Shaping an antibody to a heavy metal-binding domain-containing protein

The surface this antibody covers combines the end of a helix, the loop after it and neighboring strands, with greasy and charged side chains close together. It belongs to a heavy metal-binding domain-containing protein from Methanomassiliicoccales. All structures and outcomes here are computed rather than measured, and real binding may differ.

Target sequence: MIVTTTKEVPGRNYMIIGIAKGTGGGEERKKSVSEYCDEAISDLEDCARQMYADAVVAVSFSVTETGGEKHRRCQVLAYGTAVSFLDR

Starting antibody Fv: VH: DVQLVESGGGLVQPGGSRKLSCAASGFTVSENHMHWVRQAPEMGLEWVAYIKGASDYTYYGDTVKGRFTISRDNPKNTLFLQMTSLRSEDTAMYYCARMTIVPAAGRPLSSYWGQGTSVTVSS VL: NIMLTQSPSSLAVSAGERVTMSCKSTQSLYFKNMNIEFLAWYQQKPGQSPKLLIYWGSTRYSGVPDRFTGSGSGTDFTLTINSVQPEDLAVYYCHQLGLPQTFGGGTKLEIK

Computed backbone of the complex, before any changes:
Amino acid sequence: MIVTTTKEVPGRNYMIIGIAKGTGGGEERKKSVSEYCDEAISDLEDCARQMYADAVVAVSFSVTETGGEKHRRCQVLAYGTAVSFLDR
Amino acid sequence: DVQLVESGGGLVQPGGSRKLSCAASGFTVSENHMHWVRQAPEMGLEWVAYIKGASDYTYYGDTVKGRFTISRDNPKNTLFLQMTSLRSEDTAMYYCARMTIVPAAGRPLSSYWGQGTSVTVSS
Amino acid sequence: NIMLTQSPSSLAVSAGERVTMSCKSTQSLYFKNMNIEFLAWYQQKPGQSPKLLIYWGSTRYSGVPDRFTGSGSGTDFTLTINSVQPEDLAVYYCHQLGLPQTFGGGTKLEIK
């Protein structure tokens, strides 16, 4: 599945299905922020697949940190526009 | 009026191949999500495969993945199921169906089924 | 994969009686992103293809009599027939609409 931060997929016309969302996160000492972003993308792809989407465009991330120094946690939200292609 | 007519069933030997057809009228196959669903004798329903409208995206049930291929011929408005490496457990009535499952672009859920075509896999 | 368990497997009632049947899922069928339940109910009369009765858990499909009611959410769903008619003789299937799709084993309704 194409998952992109760009507004469009070049050469393809599409219909908007809705907003796809995914989350990742956990203790910062266990995984990097990049790894938690990968979890959020994987979850977003599962969401888009269940929407019967072809791609997710205009993907953005929101990263939040909580907790104290020894128990700091990272939460990642990924979101974008799920789309269905109109032609081939 | 929406109509779906399956054909191509019959008796086939284990390990054999068979291609099922579903002729559609009253709508355009390539613009709709199309499915195959099967029902073994005296058994429940099993979803087999899906092909997405306006794209070549396909998805298969685990029991048929790698053996079955869903496709369509847009000029003929016809859906296909190519079956290979057939087993006795593939014996079933095969239905073709049009299903609008998610409310994309405000479209309500709809469901249209053919009458089915029977496939028997036996020595 | 999401498994659906229907109960009872069969039942027999007299015409005019109220019938309930259950469908339980191993996972929640509530799709939060679209705010819908990914569950449908089908009726299959003898010798016929399945026909849609209820979708998104509780929405009646066009042309379905109002004696058919879908209810429940999450993992527990119920199909109710308020006053059973002789023509309601069928097997009733629940269907989860996620990918891969799955069906329940069915509930066979007979008229005494």

Antibody residues are marked HC (heavy chain) or LC (light chain) and numbered sequentially along each chain; unmarked residues are the target's. At the start, both chains surround Y52, while HC K52 and HC D56 form salt bridges with D54 and R88. Each variant is compared with the parent sequence, the best design so far.

LC F38, in CDR-L1, only grazes Q50. If LC F38Y were the only difference, would predicted binding stay the same? No, it would rise greatly, and the change is kept. The added hydroxyl can reach the Q50 backbone, and the resulting hydrogen bond probably anchors the antibody at the helix end.

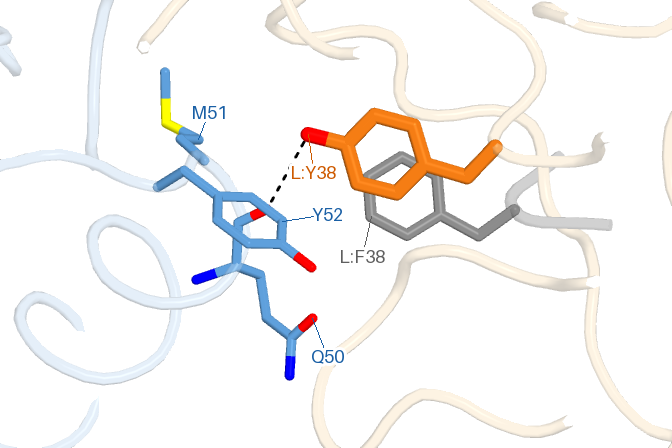
LC F38Y beside Q50, M51 and Y52, with the old side chain gray, the new one orange and target residues blue. These views use one predicted model apiece and draw its polar contacts as dashes; the description keeps to bonds found in a majority of the models.

LC L99, in CDR-L3, rests against R49 and Y52, and its backbone hydrogen-bonds to Q50. What is the expected effect of LC L99S? Binding is expected to fall sharply, so leucine stays. The model cannot place this variant reliably, leaving its contacts unknown, but a small polar serine probably cannot replace leucine's hydrophobic bulk.

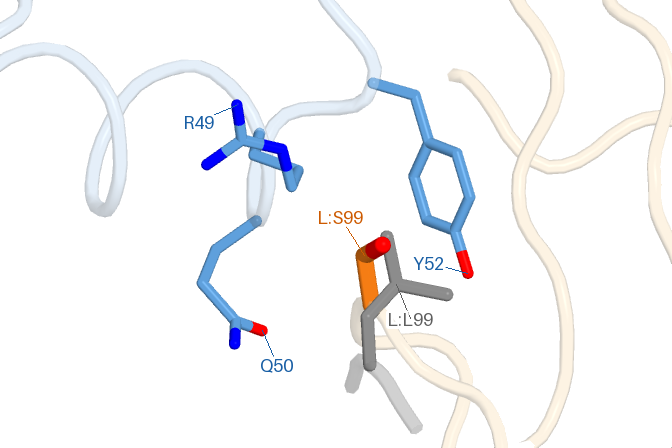
LC L99S with R49, Q50 and Y52.

LC M34, in CDR-L1, lies against I17 and M51. Is LC M34V harmful or helpful to the modelled complex? Helpful, and it joins the parent sequence. Valine touches only M51, while HC I101 regains a contact with Y52. A shorter, less flexible side chain may settle more easily on this greasy patch.

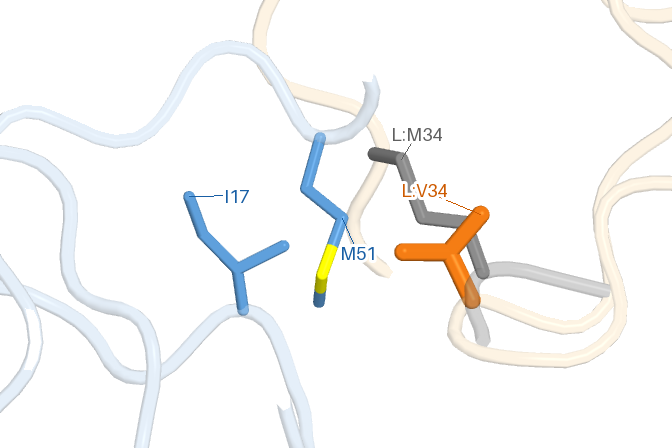
LC M34V with I17 and M51.

HC T28 in CDR-H1 has no lasting contact, HC Y57 in CDR-H2 leans on and hydrogen-bonds to R49, and HC I101 in CDR-H3 touches Y52. Is predicted binding weaker or stronger with HC T28R, HC Y57M and HC I101V? Neither, and the parent sequence stands. The arginine finds no partner, methionine shifts to M1 and D54, and valine still meets Y52. HC Y59 and LC L99 pick up R49, perhaps offsetting the lost bond.

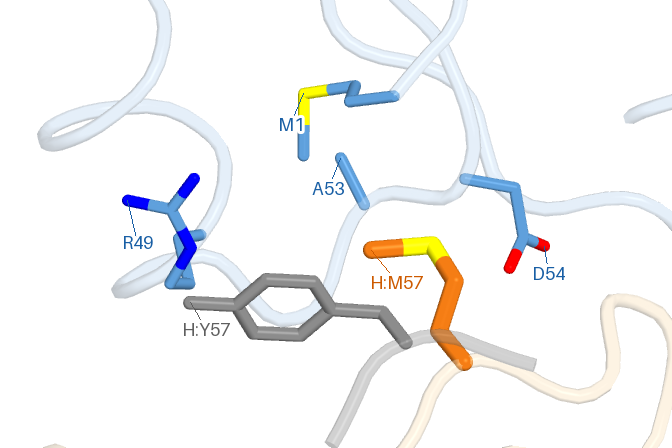
HC Y57M with M1, R49, A53 and D54.

HC S55, in CDR-H2, hydrogen-bonds to D54. Does HC S55T gain or lose predicted affinity? Affinity is about conserved, and serine is retained. Threonine rests against D54 without the bond, suggesting that the bond is minor or that the added contact compensates.

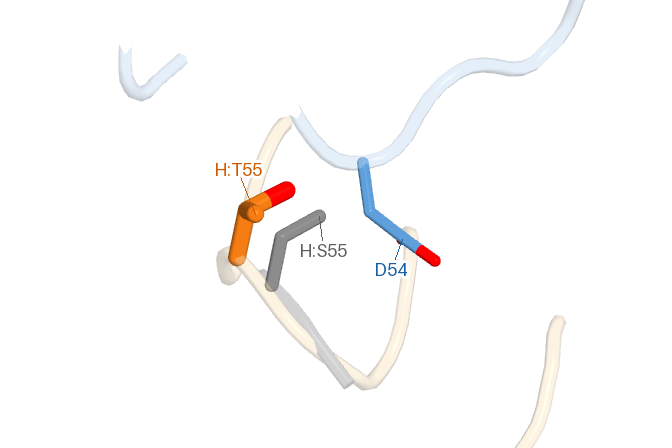
HC S55T with D54.

HC E31 in CDR-H1 lies along R88 and hydrogen-bonds to its backbone, HC Y50 in CDR-H2 flanks Y52, and LC F31 in CDR-L1 touches Q50. Do HC E31G, HC Y50H and LC F31M together help or harm predicted binding? They harm it and are dropped. Histidine still meets Y52, but glycine loses R88 and methionine only brushes Q50. The thinner interface may explain the loss, though no single change can be blamed.

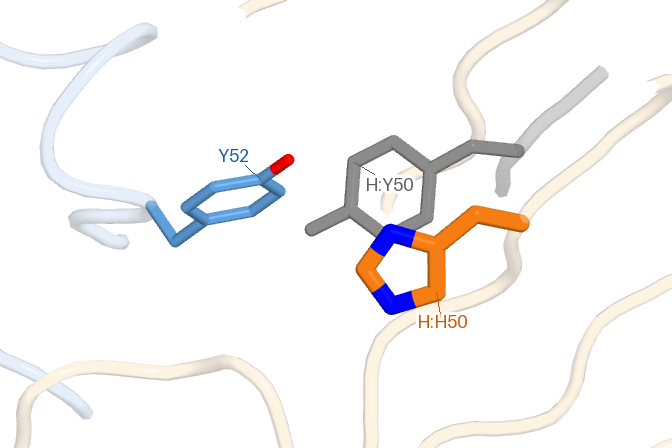
HC Y50H with Y52.

HC H33, in CDR-H1, sits just within reach of Y52. With HC H33K alone, would predicted binding stay the same? No, it would decrease, so histidine remains. Lysine makes fuller contact with Y52, but HC K52 loses its hydrogen bond to that residue's backbone. A second positive charge nearby may displace it.

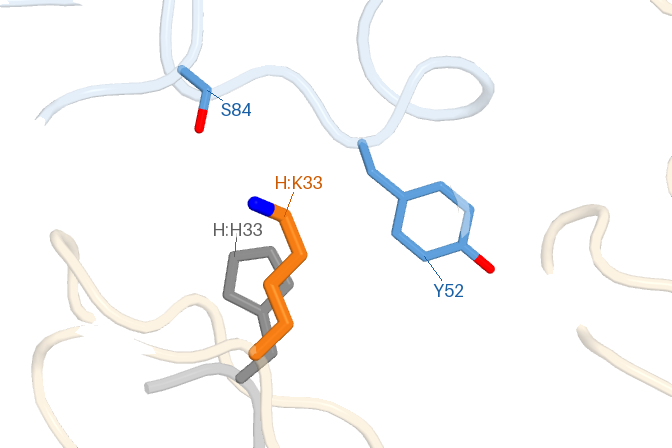
HC H33K with Y52 and S84.

HC Y50 sets its ring against Y52. What should HC Y50D do to binding? It is expected to diminish it and is not kept. Aspartate scarcely reaches Y52, although HC H33 and HC Y59 close in. A short, charged side chain seems a poor substitute for an aromatic wall.

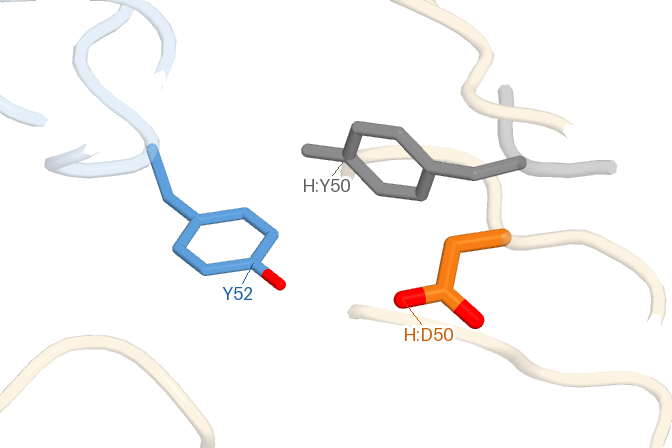
HC Y50D with Y52.

HC S55 and HC Y57 hydrogen-bond to D54 and R49 respectively, and LC V34 touches M51. Are HC S55Q, HC Y57T and LC V34M harmful or helpful together? Harmful in the prediction, so all are discarded. Glutamine moves to F85, threonine has no stable partner, and methionine again spans I17 and M51. Undoing the earlier valine gain could account for this, as could losing both hydrogen bonds.

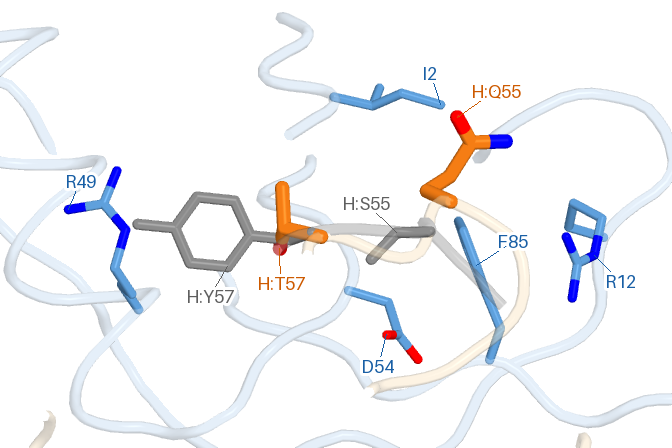
HC S55Q and HC Y57T with I2, R12, R49, D54 and F85.

LC L97, in CDR-L3, hydrogen-bonds to Y52 through its backbone. Weaker or stronger with LC L97P? Much weaker, by prediction, and leucine stays. The bond survives and contacts appear elsewhere, so the contacts do not explain the result. Proline's rigid ring may strain the loop.

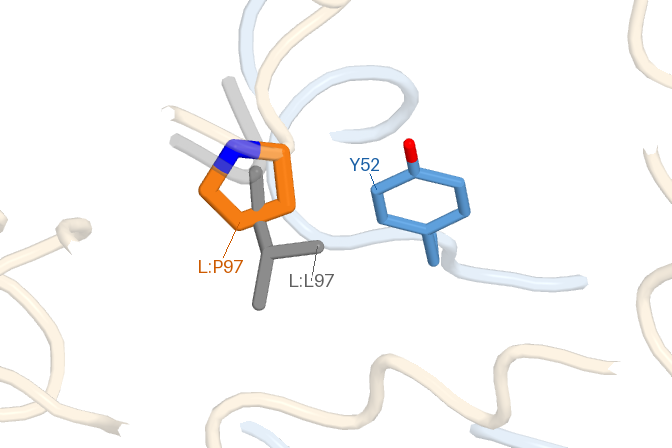
LC L97P with Y52.

HC Y59, in CDR-H2, has no consistent hold on the target. Does HC Y59E gain or lose affinity? It gains predicted affinity and is carried forward. Glutamate lies against R49 and forms a salt bridge with it, probably turning an idle position into a useful charge pair.

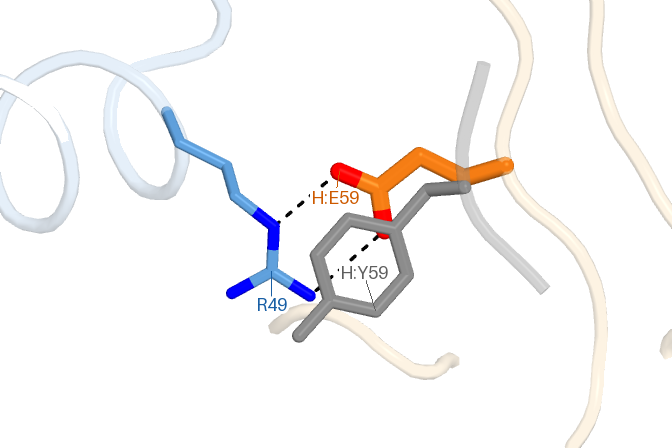
HC Y59E with R49.

LC G98, in CDR-L3, skims Q50. Does LC G98Y help or harm predicted binding? Neither, really, and the parent sequence is unchanged. Tyrosine settles against Q50, but HC H33, HC P103 and HC R107 lose contacts with Y52, M51 and M15 respectively, which may cancel the benefit.

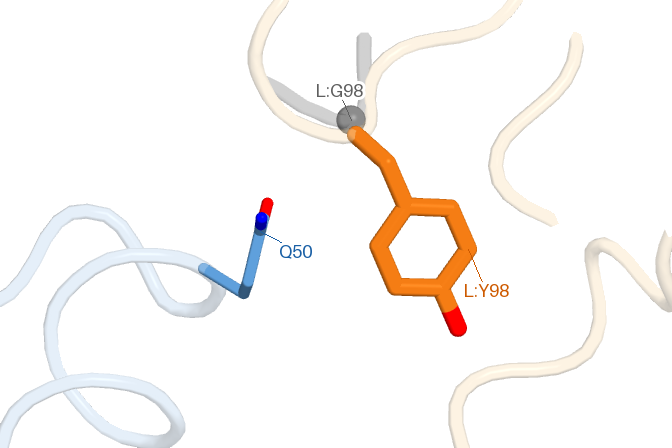
LC G98Y with Q50.

HC N32 in CDR-H1 has no regular partner. LC N33 in CDR-L1 touches M51 and hydrogen-bonds to the I19 backbone, while LC Q101 in CDR-L3 hydrogen-bonds to Y52. Would predicted binding stay the same with HC N32Y, LC N33R and LC Q101V? No, it would drop steeply, and none is kept. Tyrosine reaches D87 and arginine C47, while valine hardly meets Y52. Both light-chain hydrogen bonds vanish, a likely cause, though the changes cannot be separated.

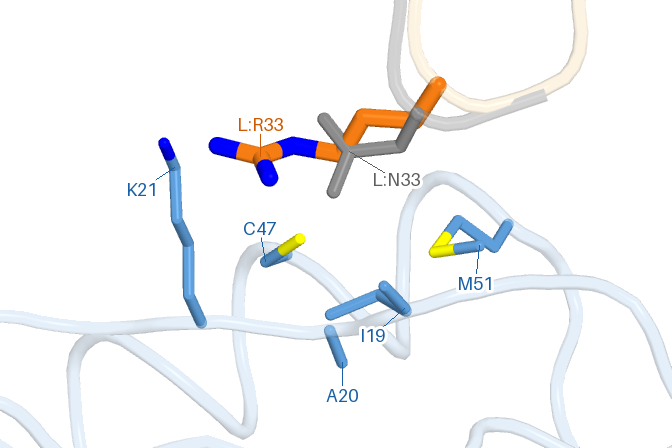
LC N33R with I19, A20, K21, C47 and M51.

In CDR-H3, HC V102 touches M15 and S84, and HC A104 brushes M15 and I16; LC G98 still skims Q50. What is expected from HC V102Y, HC A104T and LC G98Y? Enhanced binding, and all three enter the parent sequence. HC Y102 extends its reach to L86, HC T104 meets I17, and LC Y98 lies against Q50. Since LC G98Y alone was neutral, fuller coverage by the heavy-chain pair probably contributes, though neither is tested separately.

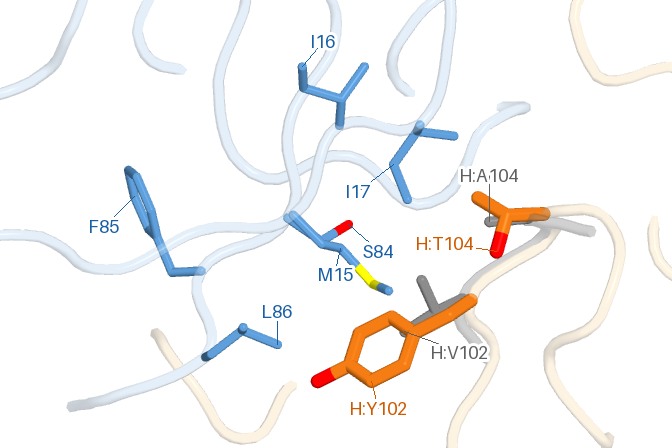
HC V102Y and HC A104T with M15, I16, I17, S84, F85 and L86.

HC P103, in CDR-H3, covers I17 and M51. LC L99 contacts R49, Q50 and Y52, and LC Q101 hydrogen-bonds to Y52. Are HC P103D, LC L99I and LC Q101L harmful or helpful to the modelled complex? Harmful, so they are set aside. Isoleucine preserves the contacts at its position, but aspartate leaves the greasy patch and LC L101 cannot make the hydrogen bond. Either loss could be responsible.

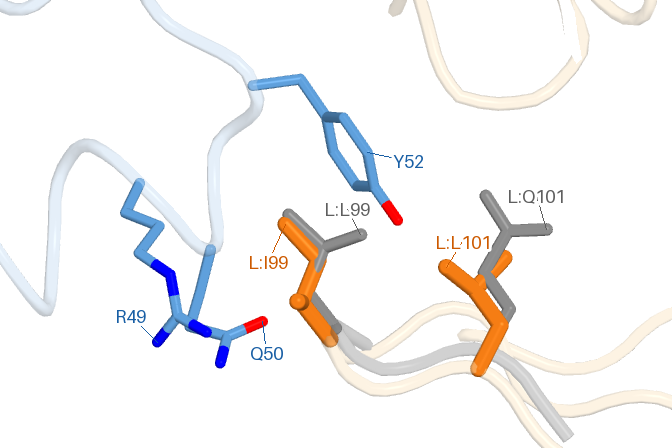
LC L99I and LC Q101L with R49, Q50 and Y52.

HC S30, in CDR-H1, only fringes R88. Is predicted binding weaker or stronger with HC S30A? Neither, and serine stays. Alanine is just as peripheral, so the hydroxyl appears to add little.

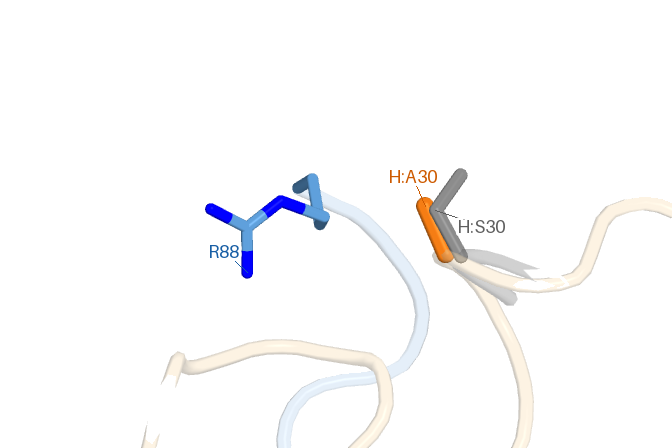
HC S30A with R88.

The best design overall carries LC F38Y, LC M34V, LC G98Y, HC Y59E, HC V102Y and HC A104T. Its modelled interface is confident, and it is predicted to bind far better than the start.

Final antibody Fv: VH: DVQLVESGGGLVQPGGSRKLSCAASGFTVSENHMHWVRQAPEMGLEWVAYIKGASDYTEYGDTVKGRFTISRDNPKNTLFLQMTSLRSEDTAMYYCARMTIYPTAGRPLSSYWGQGTSVTVSS VL: NIMLTQSPSSLAVSAGERVTMSCKSTQSLYFKNVNIEYLAWYQQKPGQSPKLLIYWGSTRYSGVPDRFTGSGSGTDFTLTINSVQPEDLAVYYCHQLYLPQTFGGGTKLEIK

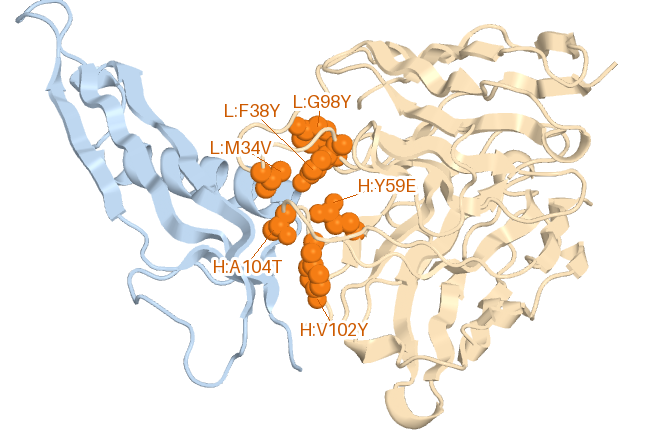
The whole final complex, with the target pale blue, the antibody pale orange and side chains that differ from the start as orange spheres.

The predictions favor a binder that encloses Y52, with an aromatic ring at HC 50, hydrophobic bulk at LC 99 and, less certainly, a hydrogen-bonding glutamine at LC 101. They favor hydrogen bonds to the target's backbone, above all from tyrosine at LC 38 to Q50, and probably from LC N33 to I19 and HC K52 to Y52. Complementary charges suit the rim: glutamate at HC 59 for R49, alongside the original pairs with D54 and R88. The greasy stretch of M15, I17, M51 and L86 suits a compact valine at LC 34 and uncharged side chains at HC 102 to 104. The predictions weigh against serine at LC 99, proline at LC 97, and charges beside Y52 such as aspartate at HC 50 or lysine at HC 33.